# A minibinder against an archaeal DsrE family protein

Our starting design is a helical minibinder of 84 residues, modelled with three of its helices lying against an archaeal DsrE family protein.

Target sequence: MPGALYLLLSGPADAGRALELLRLAESQAGSGDHGVAVLLQGDAVAWLAGGDSDEATGAPLAEAQSTLQVISELGGAVFACSHSLAERGIVPALKVREALAPQRVSQAIARGWQVISG

Starting binder: SRFNAAAFQAFLNSPETKEIFRLLRRLKRLARRGGLSEEDVEEFRRAKERFFEELEKRIDDPEVIRVLQRRVNRFERILERLAR

Computed backbone of the complex, before any changes:
């Protein structure tokens, strides 16, 4: 099966939805059978906020950031939309690759990857 | 505020956190080749103990502690199944 690009659109205002998608990405990365990428776009870039940000806090932020870090350690790629980060003034607190979201999505489709959004 | 985002991010960059996640990657690779042993799982358990000790020292929010402990305990259970 080709890999999957997990397009995360839900931010902290819809934490349950965002965390469910991240758990799926982590599970697929843990299987080791397929490529995994996560792309944070729009409100979802708030999961990368650090310091004194009021965008995300507490246990939901801890789960999101630790899950992204585990995905990365398991060989997955983590991207953040550069436009979304700039619009919201977010400096990522995790190591991520900045990307143009339309280009990354188009590349995944061209490779025959699944694009799973949430 | 009980949750301190800066302290949490510093903990995520700690040697104990890096150790356990790097070990998970290595053990996942061993399991794919059918080479995961009980000794490897015991190595993960020792890294888990160090990780939990640092987590409890640095993080004051009990719900954050519980979330991270559940996640690491789940990884241990997965490795135990793969080693059988």
């Amino acid at each position: 099966m080709p890999g999957a690009l997990y397009l995360l659109l839900s931010g902290p205002a819809d934490a349950g939805r965002a965390l469910e998608l991240l758990r799926l990405a982590e599970s697929q990365a843990g299987s080791g059978d397929h490529g995994v990428a996560v792309l944070l776009q729009g409100d979802a870039v708030a999961w990368l906020a650090g310091g004194d940000s009021d965008e995300a806090t507490g246990a939901p932020l801890a789960e999101a950031q630790s899950t992204l870090q585990v995905i990365s350690e398991l060989g997955g790629a983590v991207f953040a939309c550069s436009h979304s980060l700039a619009e919201r003034g977010i400096v990522p607190a995790l190591k991520v690759r900045e990307a143009l979201a339309p280009q990354r999505v188009s590349q995944a489709i061209a490779r025959g990857w699944q694009v799973i959004s949430g | 505020s009980r949750f301190n985002a800066a302290a949490f991010q510093a903990f995520l960059n700690s040697p104990e956190t890096k150790e356990i996640f790097r070990l998970l990657r290595r053990l996942k690779r061993l399991a794919r080749r059918g080479g995961l042993s009980e000794e490897d799982v015991e190595e993960f358990r020792r890294a888990k103990e160090r990780f939990f000790e640092e987590l409890e020292k640095r993080i004051d929010d009990p719900e954050v502690i519980r979330v991270l402990q559940r996640r690491v305990n789940r990884f241990e259970r997965i490795l135990e199944r793969l080693a059988r």

The binder's helix 1 sets F8, Q9 and L12 along the target helix that carries A62, Q65 and S66. Helix 2 covers target V70, E73 and L74 with F21, L24 and R25. On helix 4, R71 forms a salt bridge to target E26 and hydrogen bonds to target S66 and T67.

All structures here, and all verdicts on whether binding rises, falls or holds, are computed rather than measured.

## Along the target's central helix

Does Q9→M + L68→K reduce affinity for the target? Yes, predicted affinity falls sharply. Binder Q9 had hydrogen bonds to target Q65 and the backbone of A49, while binder L68 only grazed target A62 and S66. Methionine cannot supply such bonds, which may matter, but this candidate cannot be placed reliably on the target, and either replacement could be responsible.

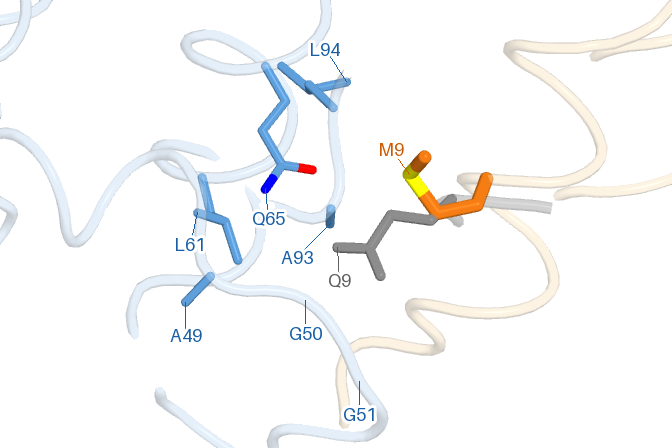
Q9→M near target A49, Q65 and A93, with the old side chain gray, the new one orange and target residues blue. Throughout, dashed lines are the polar contacts of just the one model drawn; the text goes by what most predictions agree on, which may be fewer bonds.

Is binding lost with T17→F? No, it is predicted to improve. On helix 2, threonine scarcely reached target Q69, whereas phenylalanine rests against both Q69 and V70. The ring probably buries surface that the smaller side chain left open. Binder K18 also gains contact with target E73, and binder R25 a hydrogen bond to the backbone of target L74, although binder L12 and F21 give up interactions with Q69. This candidate becomes the current lead.

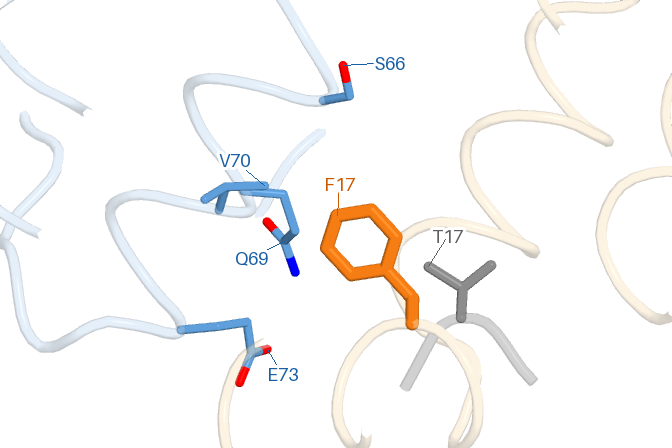
T17→F beside target Q69, V70 and E73.

## The binder's N-terminal region and its companions

Suppose we order A5→D + K18→Y: should it bind better or worse than the current lead? Much worse, by prediction. Binder D5 keeps alanine's contact with target G51 and adds a hydrogen bond to S53 in the same loop. Binder Y18 lies against target E73 as lysine did, but without its charge, and binder F17 loses target V70. Adding an acid and removing a base may both be unwelcome on so acidic a surface.

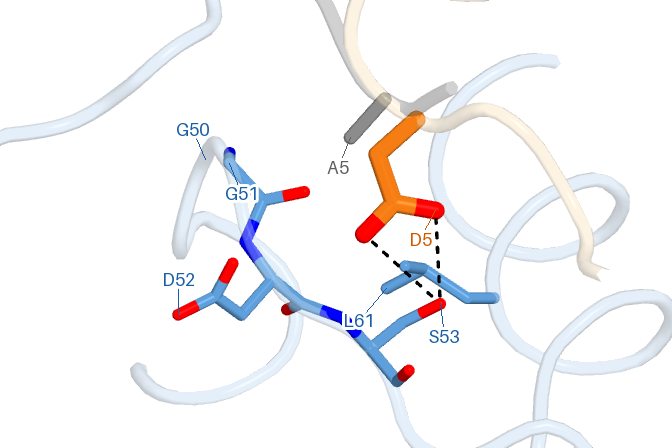
A5→D beside target G51, D52 and S53.

Does A5→M + F8→L hurt or help? It hurts predicted binding badly. On helix 1, methionine extends beyond target G51 to G50 and L61, and leucine touches target A62 just as phenylalanine did. These contacts do not explain the decline.

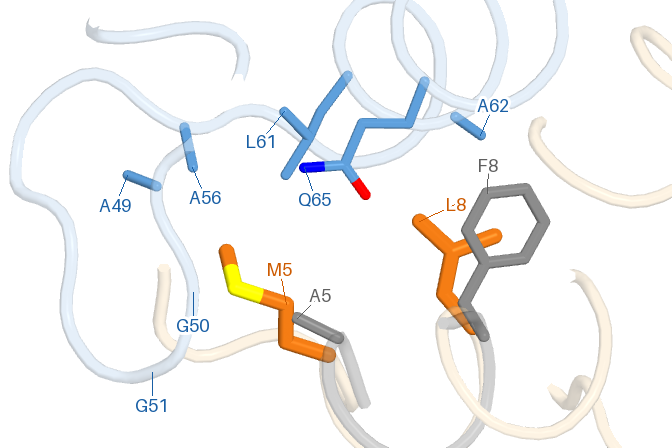
A5→M + F8→L with target G50, G51, L61 and A62.

Does N4→D + F75→Y improve complementarity at the interface? No, modelled binding worsens greatly. In the current lead, loop residue N4 has no lasting partner, and F75 on helix 4 leans on target E26. The candidate yields no dependable bound arrangement, so we have no new contacts to interpret.

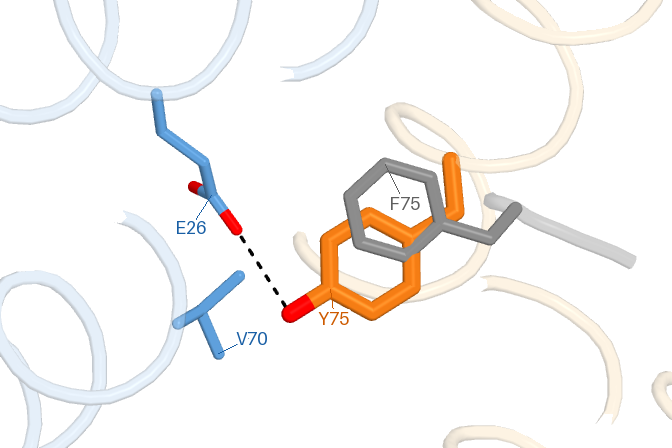
F75→Y near target E26 and V70.

How would you rate R2→K + A5→M? Most likely very harmful to binding, the computation says. Binder K2 brushes target S53 and E55, where arginine made no steady contact, and M5 trades target G51 for L61 and A62. Binder Q9, R25 and V64 each lose an interaction, suggesting that the disturbance spreads across the interface.

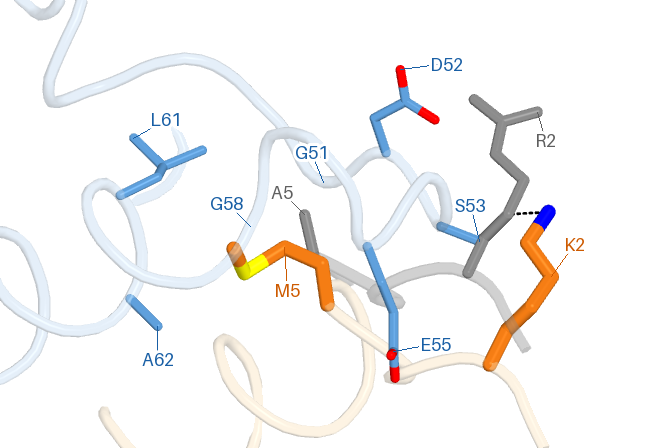
R2→K + A5→M with target G51, S53, E55, L61 and A62.

Does F3→L + A5→M reduce affinity? No, predicted affinity seems steady, and the current lead stays. Leucine in the binder's opening loop makes fainter contact with target G58 and A62 than phenylalanine did, while methionine keeps target G51 and adds L61. Methionine at position 5 can thus be tolerated in some company, perhaps because a smaller neighbour leaves it room.

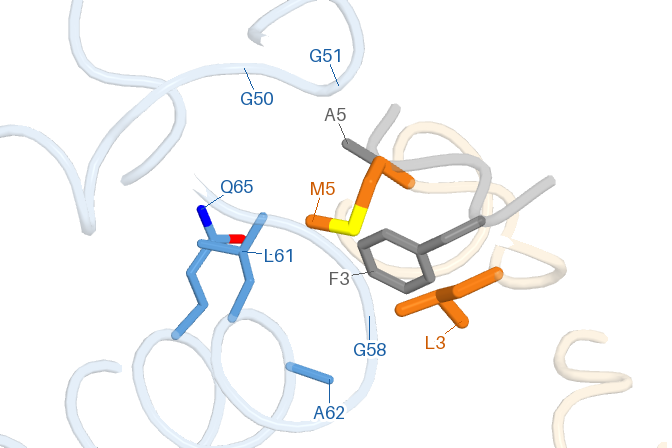
F3→L + A5→M with target G51, G58, L61 and A62.

Is binding lost with R2→K + F3→L? Yes, computed binding declines. Neither arginine nor lysine at binder position 2 finds a stable partner, and this time leucine retains phenylalanine's contacts with target G58 and A62. Nothing in the contacts accounts for the loss.

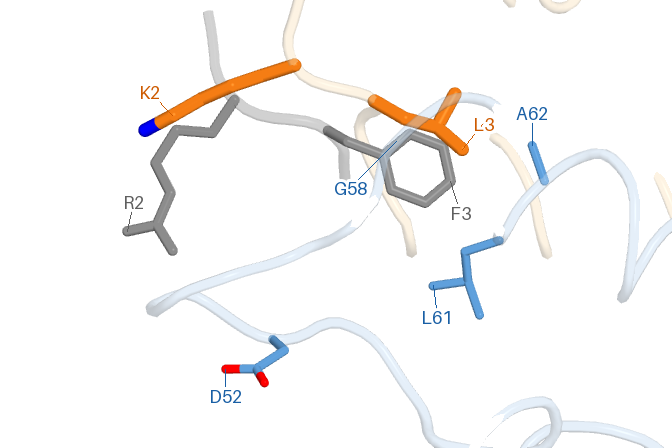
R2→K + F3→L near target D52, G58 and A62.

## Aromatic side chains and the patch around target E26

If we ordered F17→L + F75→Y, would we expect better or worse binding than the current lead? Far worse. Binder Y75 adds a hydrogen bond to target E26 and contact with target V70, but binder L17 loses V70 and hardly reaches target Q69. Since phenylalanine at position 17 helped on its own, its removal is the likelier cause, though this pair cannot prove it.

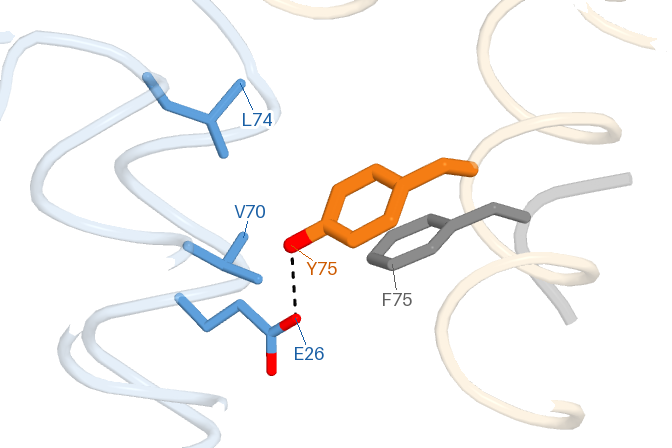
F75→Y among target E26, V70 and L74.

Would you say F8→L + K18→N hurts or helps? It hurts, with a large predicted loss. Binder L8 keeps target A62 and adds L61, but the shorter, neutral N18 nearly lets go of target E73. Salt bridges from binder R22 to E73 and from binder R74 to target E26 also disappear. Weaker charge pairing is a plausible reason, but so is the missing ring, as both candidates with leucine at position 8 fare poorly.

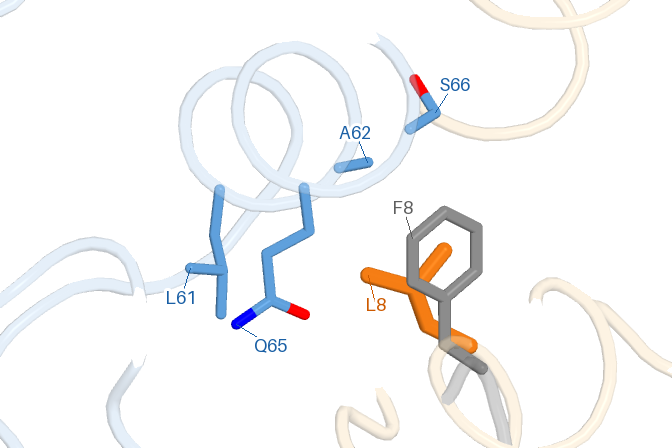
F8→L beside target L61, A62, Q65 and S66.

Does V67→Y + R71→L make the surfaces fit better? No, predicted binding is much worse. Binder Y67 keeps valine's contact with target E63 and gains a hydrogen bond to target T67. Binder L71, however, merely skims target E26 and V70, giving up arginine's salt bridge and its bonds to target S66 and T67. Losing that polar network probably outweighs anything tyrosine adds.

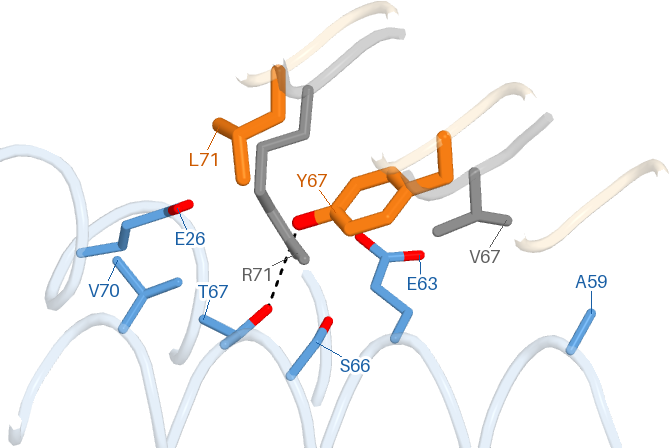
V67→Y + R71→L with target E26, E63, S66 and T67.

How should we rate F75→G? Harmful, most likely, since modelled binding drops. Phenylalanine lay against target E26, and glycine holds no steady contact there. Glycine also tends to destabilize helices, so lost packing and a looser helix 4 are both reasonable explanations.

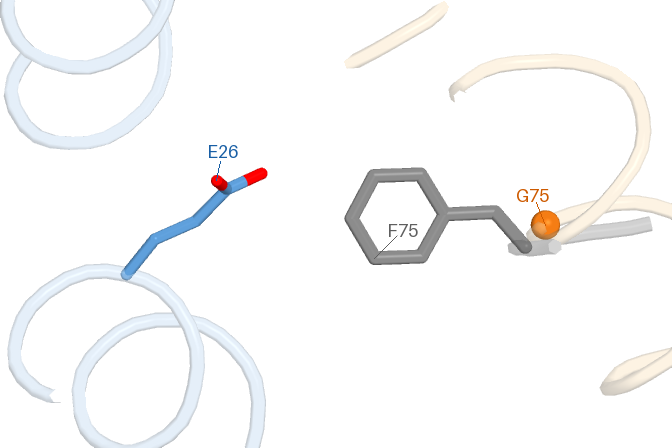
F75→G opposite target E26.

Does D61→S + F75→Y lower affinity? No, predicted affinity increases, and this candidate becomes the current lead. Binder D61, in a loop, only grazed target G58, whereas serine hydrogen bonds to target E55. Binder Y75 turns phenylalanine's packing against target E26 into a hydrogen bond, and the backbones of binder F3 and A5 gain bonds to target S53 and D52.

Removing a negative charge near this acidic stretch may let the binder settle closer. Tyrosine at position 75 has also appeared in two heavy losses, so the credit belongs to the pair.

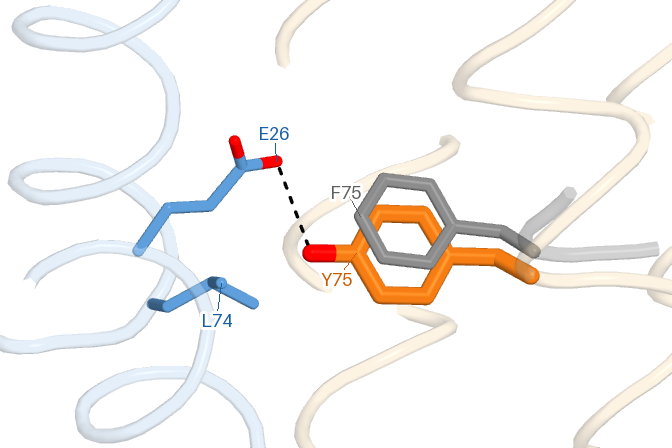
F75→Y with target E26 and L74.

## The flanking loops and the faces of helices 2 and 4

Do we lose binding with A5→M + R25→A? Yes, computed binding declines steeply. Binder M5 preserves alanine's interactions with target G51 and D52 and adds target L61. Binder A25 is barely within reach of target L74, against which arginine both packed and hydrogen bonded. Uncovering that leucine may be costly, though the methionine could share the blame.

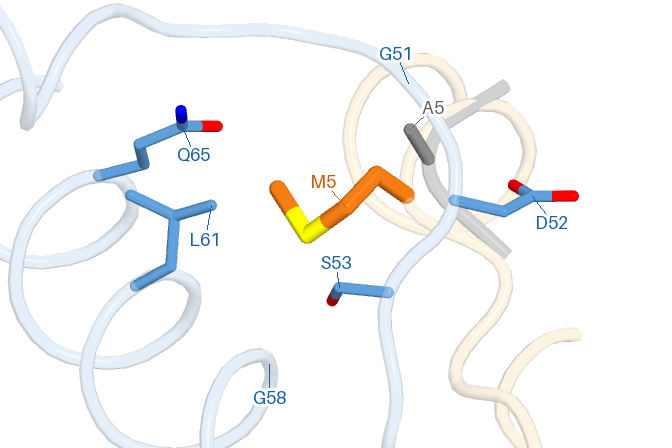
A5→M near target G51, D52 and L61.

Imagine ordering V67→I + L68→E: better or worse than the current lead? Better; predicted binding improves, and both replacements are carried forward. On helix 4, isoleucine keeps valine's contact with target E63 and extends to target A59. Glutamate hydrogen bonds to target S66, which leucine only brushed, and binder R71 now nestles against target E26, S66 and V70. A little more bulk and a partner for the serine hydroxyl plausibly tighten this patch, though their contributions cannot be separated.

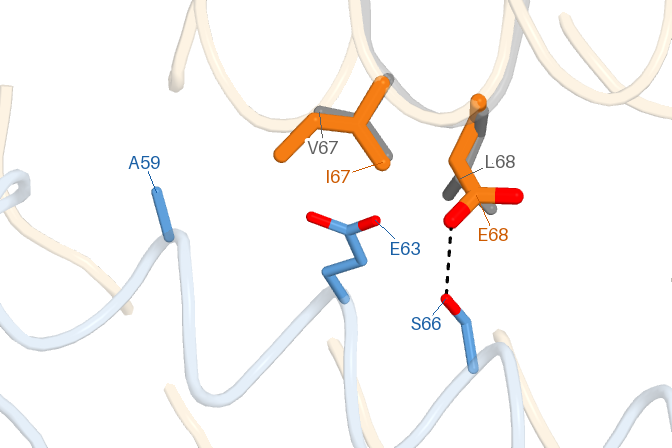
V67→I + L68→E facing target A59, E63 and S66.

Does R25→V + K28→N hurt or help? Neither: expected binding is about the same, so we keep the current lead. Valine loses arginine's hydrogen bond but still covers target L74, and asparagine retains lysine's bond to the backbone of target G30. Set beside the alanine candidate, this suggests that packing matters more than charge at binder position 25.

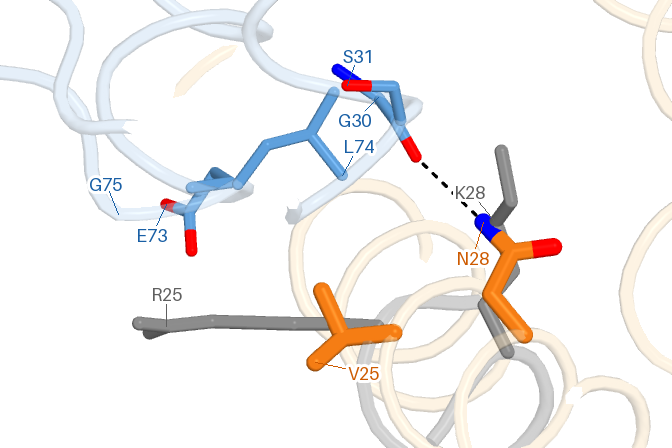
R25→V + K28→N near target G30, S31 and L74.

## The interface as a whole

The best design overall carries T17→F + D61→S + V67→I + L68→E + F75→Y. It is predicted to bind far better than the starting design, and its interface is modelled with confidence.

Final binder: SRFNAAAFQAFLNSPEFKEIFRLLRRLKRLARRGGLSEEDVEEFRRAKERFFEELEKRIDSPEVIRIEQRRVNRYERILERLAR

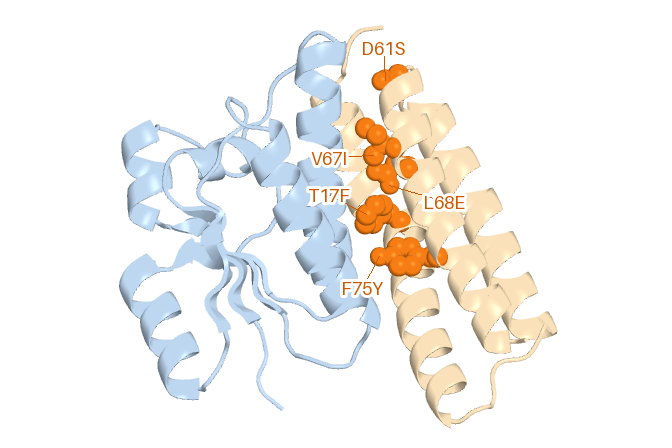
The final complex, with the target pale blue, the binder pale orange and side chains that differ from the start as orange spheres.

What, then, does this target want? Along its central helix, the predictions favor hydrophobic cover. The clearest evidence is for phenylalanine at binder position 17, over target Q69 and V70, with binder F8, L12 and F21 completing that face. They also favor polar partners for the target's acids and hydroxyls: binder R71 for target E26, S66 and T67, and binder K18 and R22 beside target E73. Serine at binder position 61 with tyrosine at 75, and isoleucine at 67 with glutamate at 68, are supported as pairs. Binder position 25 appears to need a side chain large enough to cover target L74.

The predictions argue against glycine at binder position 75 and, less directly because the replacements came in pairs, against shrinking F8 or F17 or making Q9 or R71 nonpolar. Alanine remains the safest choice at binder position 5, where larger side chains add contacts yet never come with better predicted binding.